The target is the glycerol operon regulatory protein.

Target sequence: MTENDRDYIQSIERGFAVLTAFDEKNPNPSLADLAAETGLSRPAVRRILLTLQKLGYVTGNNSRWSLTPRVLSIGQHYSASHALTEAALPRLLEIAEQTHESASLGVLDGVDVVYAARVPVRRIMSINVSVGTRVPAYATSMGRALLAWAPTDIVDNVIANSTFDALTPTTITDEGAFHTALRVVREQGYALTSEELEDGLISLAAPVRDAGGSVVGVTACSTSAGRTTPEAFRTDVAPFLVEKANQLSADMGYRS

Starting binder sequence: MSARVRRFEEFLREEAEERGISEEVLQEALETVRSDPNLQAFIDSEEDPEKARRGARLMLLLIGHYLEQGIPIEAERVLRHLEYWRR

Modelled complex:
């Protein structure tokens, strides 16, 4: 409902809600579809669509609406995210070549980790993910590495808004145990998860820092339990993964 | 076009096939090489074919990323990454 912050402009929130309601599943929604998706009244959605149409972000006729190419301009000045992803690709390639496993860059978005870049190895892969795939932060090595050094309010938000479902018998579902896991990550400098997101999945993740020292992403390397053990994977791969994450941090301007 | 530039284009094709990279990404990479003399000069300066092949892999990943994210493909931007990346 209404925020207590006097600077909050609800019409802007509603405008973005309507814009983000266009998706791959329904790229040409009706007014009724958009009202149902956003929880807004049809008159409110109509006013928003007409405004967005005047601004050039949507076009509509005969009961159906579409985004225009102008929406791409909203993201064109988000160069920091593009800089991290571009800088990551050479380091991910080194990880994939050395380990013979897929290497990924993850970033935090809400309670999820989003795969922002990926270097696959051969067609024989245990995990089928693409750029843009989302996984829960609470159950992943990437999420732990992102959260271990995150501000308290970010960690609190993830804990408060995560379901903590038992995705496997070993998923951490207790808030206290999750905080303990974050402390282990801070102490060792990387995260290891074994079969917490999915049976048979072993994953390592290491933090990537920007020039200011804040963790802005993670490099990750995953394998299957059929190929190795968690201890062997940690011993053989974690030092190299951390080294490459540190090099990527240096590429981003971090001085260690 | 020099022999090393032709070799680099062969590496682009081979690496794209091996990694299942789309024809669109491959064609954009080839066009980028052919359109920029500075990139060609950089490629021509690399004597080691294994380093050249690794450079081709990186280029395919960069072009793929640019296409997926809607980022304009600029040869100078690709070149800066190839120059910076340690082999």
């Amino acid at each position: 409902m209404t925020e207590n912050d006097r600077d909050y402009i609800q019409s802007i929130e509603r405008g973005f809600a309507v814009l983000t309601a266009f998706d791959e599943k329904n790229p040409n929604p009706s007014l009724a579809d958009l009202a149902a998706e956003t929880g807004l009244s049809r008159p409110a959605v109509r006013r928003i669509l007409l405004t967005l149409q005047k601004l050039g972000y949507v076009t509509g006729n005969n009961s159906r609406w579409s985004l225009t190419p102008r929406v791409l301009s909203i993201g064109q000045h988000y160069s920091a995210s593009h800089a991290l992803t571009e800088a990551a690709l050479p380091r991910l390639l080194e990880i994939a070549e050395q380990t013979h496993e897929s290497a990924s860059l993850g970033v935090l978005d809400g309670v999820d980790v989003v795969y922002a870049a990926r270097v696959p190895v051969r067609r024989i892969m245990s995990i089928n993910v693409s750029v843009g795939t989302r996984v829960p932060a609470y159950a992943t090595s990437m999420g732990r590495a992102l959260l271990a050094w995150a501000p308290t309010d970010i960690v609190d938000n993830v804990i408060a808004n995560s379901t903590f479902d038992a995705l496997t018998p070993t998923t951490i579902t207790d808030e206290g145990a999750f905080h303990t896991a974050l402390r282990v990550v801070r102490e060792q400098g990387y995260a290891l998860t074994s079969e917490e997101l999915e049976d048979g999945l072993i994953s390592l993740a290491a933090p990537v820092r920007d020039a200011g020292g804040s963790v802005v992403g993670v490099t990750a390397c995953s394998t299957s339990a059929g190929r190795t053990t968690p201890e062997a994977f940690r011993t053989d791969v974690a030092p190299f993964l951390v080294e490459k994450a540190n090099q990527l941090s240096a590429d981003m301007g971090y001085r260690s | 076009m020099s022999a090393r530039v032709r070799r680099f284009e062969e590496f682009l094709r081979e690496e794209a096939e091996e990694r299942g990279i789309s024809e669109e990404v491959l064609q954009e990479a080839l066009e980028t090489v052919r359109s920029d003399p500075n990139l060609q000069a950089f490629i021509d300066s690399e004597e080691d074919p294994e380093k050249a092949r690794r450079g081709a892999r990186l280029m395919l990943l960069l072009i793929g990323h640019y296409l997926e994210q809607g980022i304009p493909i600029e040869a100078e931007r690709v070149l800066r990454h190839l120059e910076y990346w340690r082999r």

All structures and binding effects described here are computed, and none is measured.

What happens when the binder takes p.Leu58Lys, p.Tyr66Arg and p.Glu68Leu together? In the starting design, our template, these helix 4 residues respectively touch the target's Pro90, hydrogen-bond to its Glu86 and rest against its Val131.

Prediction: affinity decreases, and the template stays. The mutant cannot be placed reliably on the target, so its contacts are unknown. A charged lysine may suit the nonpolar proline poorly, but any of the edits could be responsible.

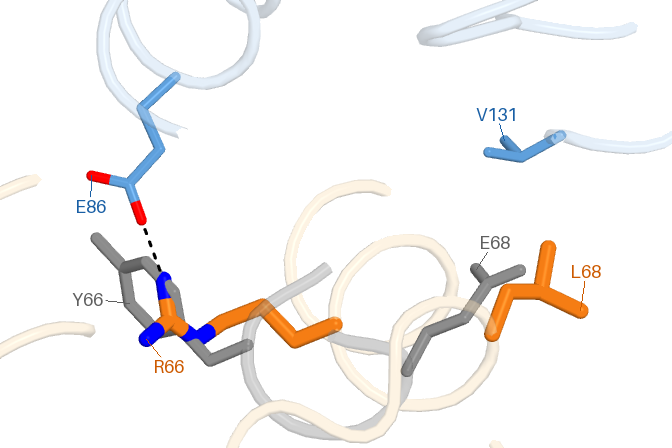
Binder edits p.Glu68Leu and p.Tyr66Arg with target Glu86 and Val131, showing old side chains in gray, new ones in orange and target residues in blue. Dashes in these pictures mark polar contacts in a single prediction; a bond that most other predictions lack is treated as absent in the text.

What does p.Trp85Tyr do on its own? This helix 5 tryptophan lies against the target's Pro90 and Leu93 and hydrogen-bonds to its Glu94.

Prediction: affinity is essentially unchanged, so the template keeps tryptophan. Tyrosine touches Pro90 and Glu94 without the hydrogen bond or the Leu93 contact, suggesting that a smaller aromatic ring is enough here.

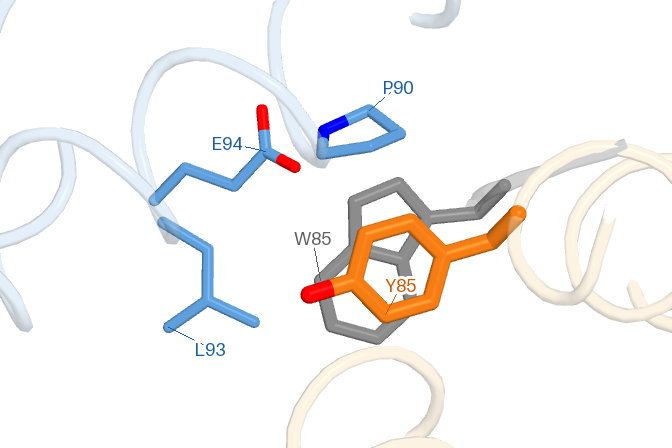
Binder edit p.Trp85Tyr with target Pro90, Leu93 and Glu94.

How does the binder respond to p.His65Phe? The histidine, in helix 4, sits against the target's Thr85 and Leu89.

Prediction: affinity increases, and this mutant becomes the template. Phenylalanine keeps those neighbours and adds the target's His82 and Glu86, while binder Trp85 settles against target Glu94. A slightly larger, less polar ring probably covers this patch better and costs less to remove from water.

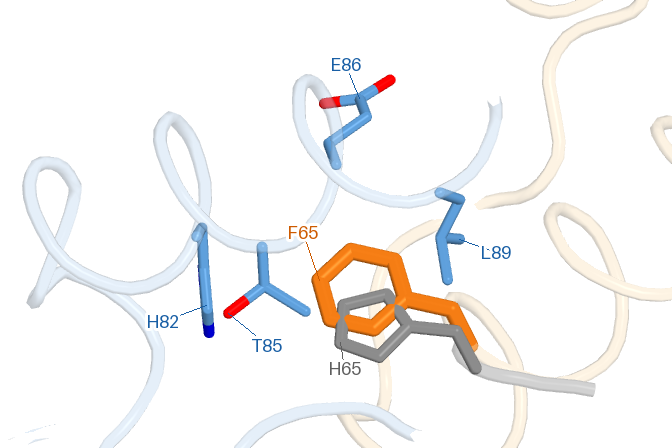
Binder edit p.His65Phe with target His82, Thr85, Glu86 and Leu89.

What about p.Leu61Ile with p.Tyr66Phe? Binder Leu61 contacts the target's Leu93 and Val119, and binder Tyr66 both touches and hydrogen-bonds to its Glu86.

Prediction: affinity decreases sharply, and neither edit is kept. No dependable binding arrangement emerges. Phenylalanine lacks the hydroxyl that bonds to Glu86, a plausible cost, although the reshaped side chain at 61 may contribute.

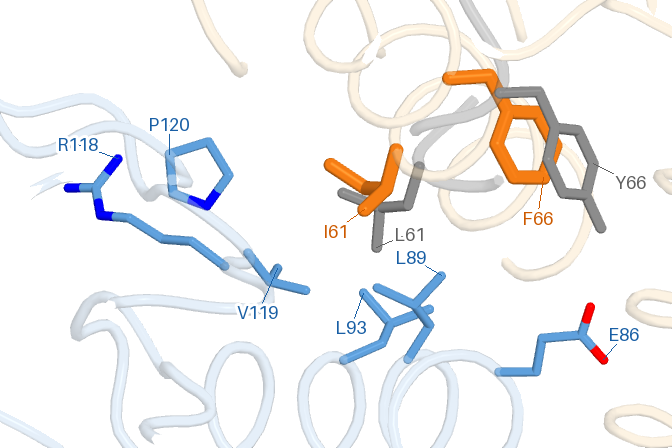
Binder edits p.Leu61Ile and p.Tyr66Phe with target residues including Glu86, Leu93 and Val119.

Suppose we pair p.Leu62Val with p.Tyr66His? Binder Leu62, in helix 4, only grazes the target's Glu86 and Leu89, while Tyr66 supplies its hydrogen bond to Glu86.

Prediction: a large decrease in affinity leaves the template as it is. The mutant's position on the target is again uncertain. Histidine can donate a hydrogen bond but may fall short of tyrosine's reach, and valine could disturb the helix.

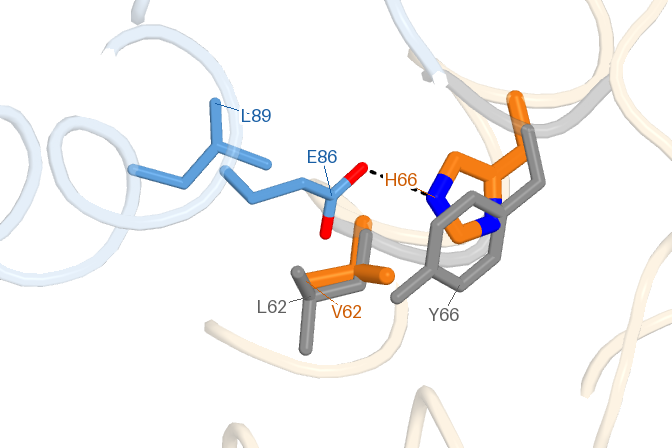
Binder edits p.Tyr66His and p.Leu62Val with target Glu86 and Leu89.

Where do p.Glu18Phe, p.Arg57Lys and p.Tyr66Phe take us? Binder Glu18, in helix 1, has no lasting target contact. In helix 4, Arg57 leans on the target's Leu93 and Tyr66 bonds to its Glu86.

Prediction: affinity decreases steeply, and all three are dropped. Phe18 reaches target Arg122, and Lys57 keeps Leu93 while forming a salt bridge with target Glu97, but binder Arg54 loses its own bridge to Glu97. Phe66 touches Glu86 without a hydrogen bond. Every mutant replacing Tyr66 has fared worse, which suggests it matters, though it never changes alone.

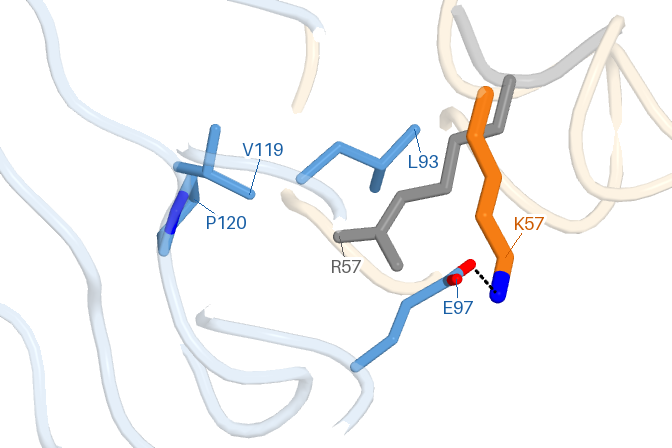
Binder edit p.Arg57Lys with target Leu93, Glu97, Val119 and Pro120.

What follows from p.Arg19Trp, p.Arg54Phe and p.His81Asn? Binder Arg19, in helix 1, makes no consistent target contact. Arg54, in helix 4, forms a salt bridge with the target's Glu97, and His81, in helix 5, hydrogen-bonds to its Glu86.

Prediction: affinity increases, and all three enter the template. Trp19 meets the target's Val121 and Arg122, Phe54 lies across its Leu93, Glu94 and Glu97, and Asn81 preserves the Glu86 bond. Binder Trp85 gives up its hold on Leu93 and Glu94. The new rings may bury enough surface, including the carbon stems of charged side chains, to outweigh the lost bonds, but no single edit can be credited.

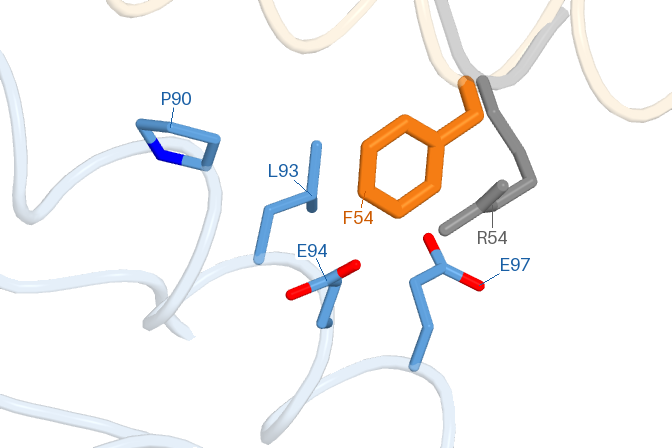
Binder edit p.Arg54Phe with target Pro90, Leu93, Glu94 and Glu97.

How do p.Leu58Ile and p.Leu61Val fare? In helix 4, binder Leu58 touches the target's Leu89 and Pro90, and Leu61 its Leu93 and Val119.

Prediction: affinity increases, making this mutant the template. Ile58 retains Pro90, while Val61 nestles among the target's Leu89, Leu93, Ile124 and Ile127. Binder Trp19 gains target Arg123 and Ile124. Binder Arg57 loses target Leu93 and a bond to the Pro120 backbone, and binder Tyr84 trades its bond to target Asp251 for a backbone hydrogen bond with target Arg91. The smaller valine may let the target's loop fit closer, though the two edits are not tested separately.

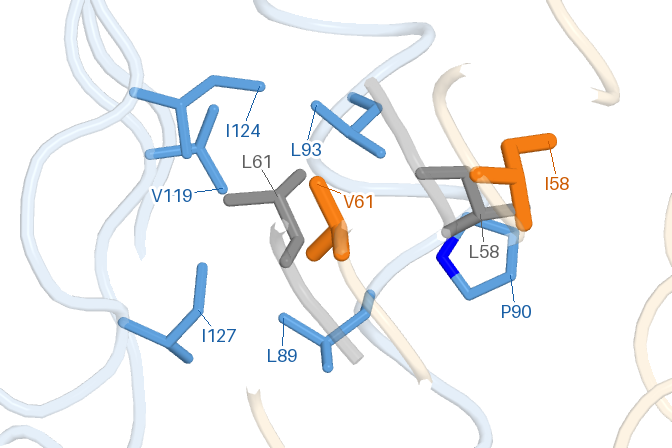
Binder edits p.Leu61Val and p.Leu58Ile with target Leu89, Pro90, Leu93, Val119, Ile124 and Ile127.

What if we combine p.Trp19Arg, p.Gln69Arg and p.Trp85Phe? Binder Trp19 lies along the target's Arg122, Arg123 and Ile124. Gln69, in helix 4, hydrogen-bonds to the target's His82 and Asn128 and has a backbone bond with its Gln76. Trp85 now touches the target's Pro90 and Glu94.

Prediction: affinity decreases markedly, and the template stands. Arg19 only brushes the loop. Arg69 still touches His82 but exchanges the glutamine's bonds for one to the target's Ala116 backbone. Phe85 keeps its neighbours and adds target Arg91, with which binder Tyr84 loses its bond. The weakened loop contact and disrupted polar network are likely costs.

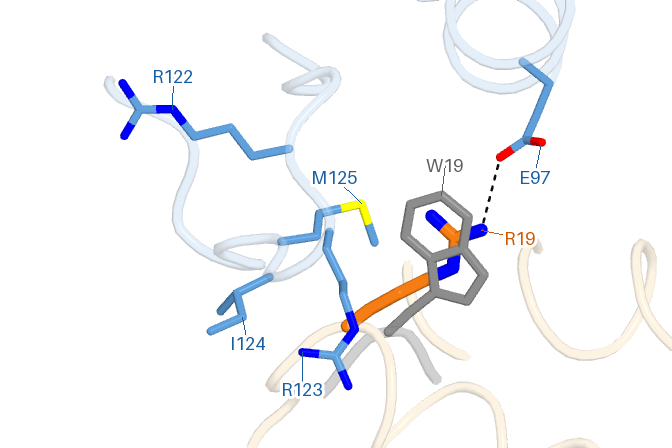
Binder edit p.Trp19Arg with target Glu97, Arg122, Arg123, Ile124 and Met125.

What comes of exchanging rings through p.Trp19Tyr, p.Phe54Trp and p.Phe65Trp? Binder Trp19 covers the target's Arg122 to Ile124, Phe54 its Leu93, Glu94 and Glu97, and Phe65 its His82, Thr85, Glu86 and Leu89.

Prediction: affinity decreases, so the existing rings remain. Both new tryptophans reach the same residues as the phenylalanines did, while Tyr19 merely skims the loop. Binder Leu62 gains contact with target Leu89. Extra bulk seems to buy little, and the smaller ring at 19 may explain the loss.

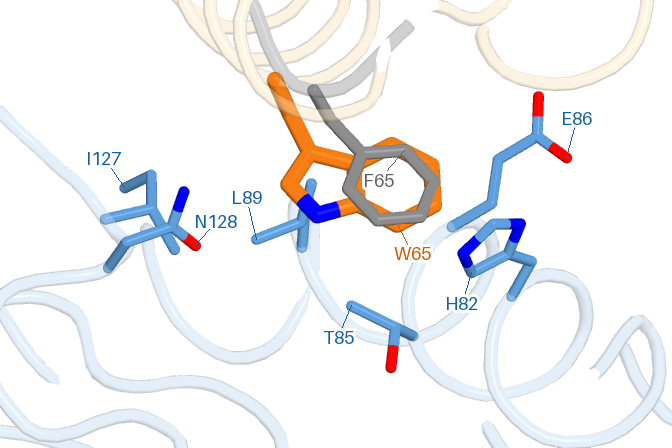
Binder edit p.Phe65Trp with target residues including His82, Thr85, Glu86 and Leu89.

What is the effect of p.Leu62Tyr alone? The binder's leucine makes only glancing contact with the target's Glu86 and Leu89.

Prediction: affinity decreases greatly, and leucine stays. The mutant finds no convincing placement. Tyrosine may crowd the interface or the binder's own core, so light contact need not mean spare room.

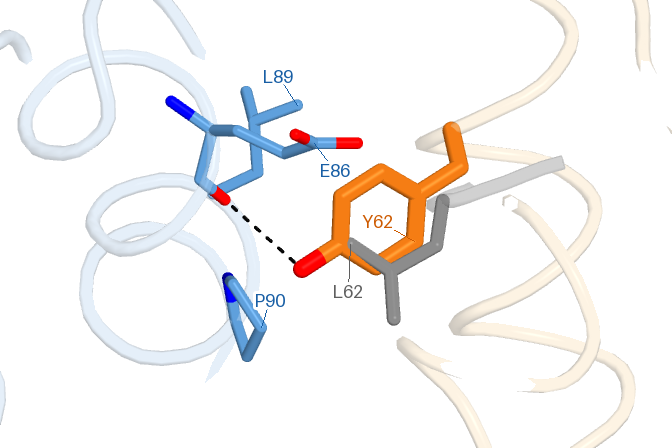
Binder edit p.Leu62Tyr with target Glu86, Leu89 and Pro90.

And p.Leu62Tyr alongside p.Asn81Gln and p.Tyr84Ala? Binder Leu62 grazes the target's Glu86 and Leu89, Asn81 hydrogen-bonds to that glutamate, and Tyr84, in helix 5, has a backbone bond with the target's Arg91.

Prediction: the decrease in affinity is large, and nothing carries forward. Tyr62 bonds to the Glu86 backbone and presses on the target's Glu86, Leu89 and Pro90. Gln81 keeps its hydrogen bond, but Ala84 has no stable contact. Binder Trp19 slips off target Arg123 and Ile124, and binder Arg77 lies less closely against Glu86. Tyrosine may win its local contacts at the expense of the wider fit.

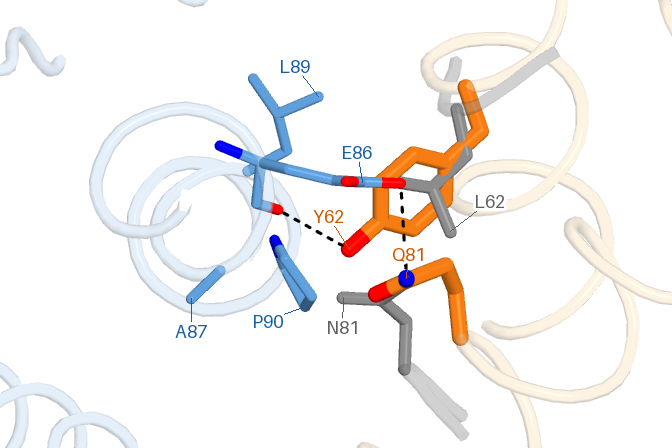
Binder edits p.Leu62Tyr and p.Asn81Gln with target Glu86, Ala87, Leu89 and Pro90.

How does the target receive p.Phe54Glu and p.Glu68Asp? Binder Phe54 spans the target's Leu93, Glu94 and Glu97, and Glu68 now hydrogen-bonds to its Ser126 and Asn128.

Prediction: affinity decreases substantially, leaving the template unaltered. Neither new residue holds a contact, and binder Trp19 shifts from target Ile124 to Leu93. Glu54 is probably repelled by the target's glutamates, and aspartate may be too short to reach the loop.

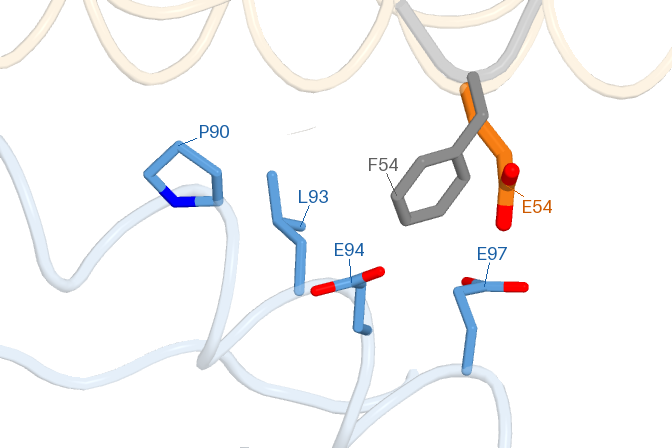
Binder edit p.Phe54Glu with target Pro90, Leu93, Glu94 and Glu97.

What do p.Arg57Tyr, p.Tyr84Leu and p.Trp85Leu bring? Binder Arg57 now forms a salt bridge with the target's Glu97 and touches its Ile124. Tyr84 has its backbone bond with target Arg91, and Trp85 rests on target Pro90 and Glu94.

Prediction: affinity decreases by a wide margin, and the edits are set aside. Tyr57 touches only target Leu93, and binder Trp19 also loses Ile124. Leu84 keeps the backbone bond and adds target Asp251, while Leu85 contacts Pro90, Arg91 and Glu94. Losing the salt bridge and loop contacts is a plausible cause, though the leucines may share responsibility.

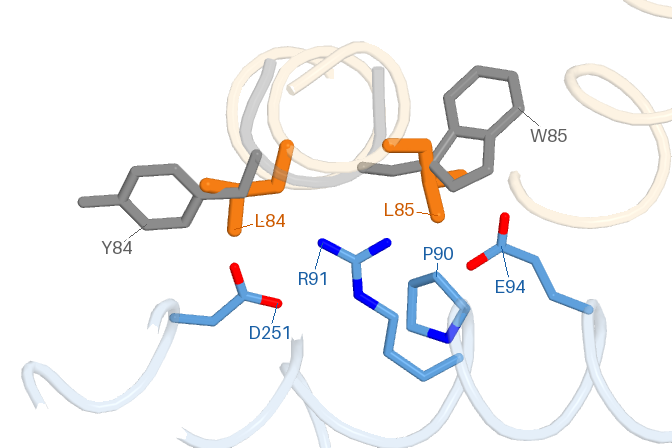
Binder edits p.Trp85Leu and p.Tyr84Leu with target Pro90, Arg91, Glu94 and Asp251.

What happens with p.Ile71Val and p.Arg77Trp? Binder Ile71, in a loop, touches the target's His82, and Arg77, in helix 5, forms a salt bridge with its Glu86.

Prediction: affinity decreases strongly, and the template is retained. The complex is too uncertain to read contacts from. Tryptophan cannot pair charges with Glu86, and valine offers His82 less surface, so either could contribute.

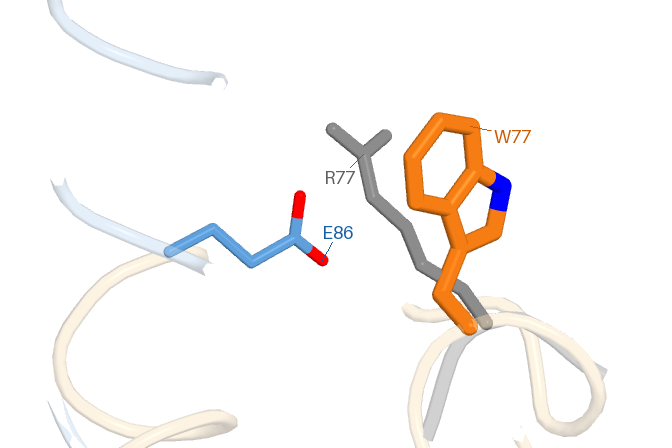
Binder edit p.Arg77Trp with target Glu86, the mutant laid onto the template's pose.

The best design therefore carries p.Arg19Trp, p.Arg54Phe, p.Leu58Ile, p.Leu61Val, p.His65Phe and p.His81Asn. Its predicted affinity is far above the starting design's, and its interface is modelled with confidence.

Final binder sequence: MSARVRRFEEFLREEAEEWGISEEVLQEALETVRSDPNLQAFIDSEEDPEKARFGARIMLVLIGFYLEQGIPIEAERVLRNLEYWRR

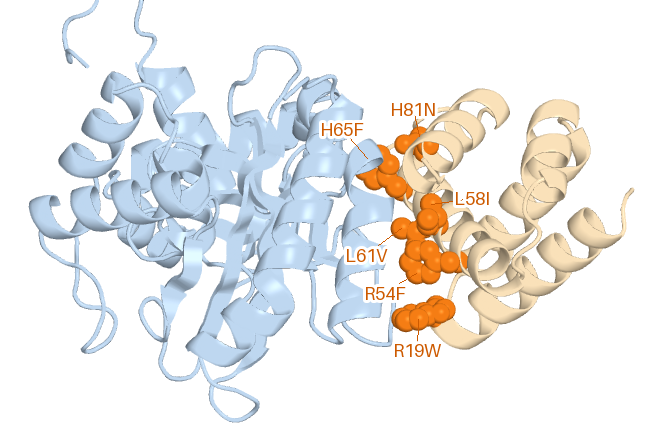
The final complex, with the target in pale blue, the binder in pale orange and side chains that differ from the start as orange spheres.

So what does this target want from a binder? The predictions favor nonpolar cover for its helical surface from His82 to Glu97: phenylalanine at binder position 65, the one gain traced to a single edit, phenylalanine at 54, compact isoleucine and valine at 58 and 61, and tryptophan or possibly tyrosine at 85. They also favor a broad tryptophan ring at 19 against the target's loop from Arg122 to Ile124.

Around these, the predictions favor well-placed polar partners. Binder Tyr66, Arg77 and Asn81 surround target Glu86, and binder Arg57 pairs with target Glu97. Binder Glu68 and Gln69 bond to the target's Ser126, Asn128 and His82, while binder Arg87 bridges to target Asp251.

The clearest thing to avoid is tyrosine's bulk at binder position 62. With less certainty, since these edits come in groups, the predictions also disfavor negative charge at 54, a shorter side chain at 68, replacing Trp19, and removing the partners of the target's Glu86 and Glu97.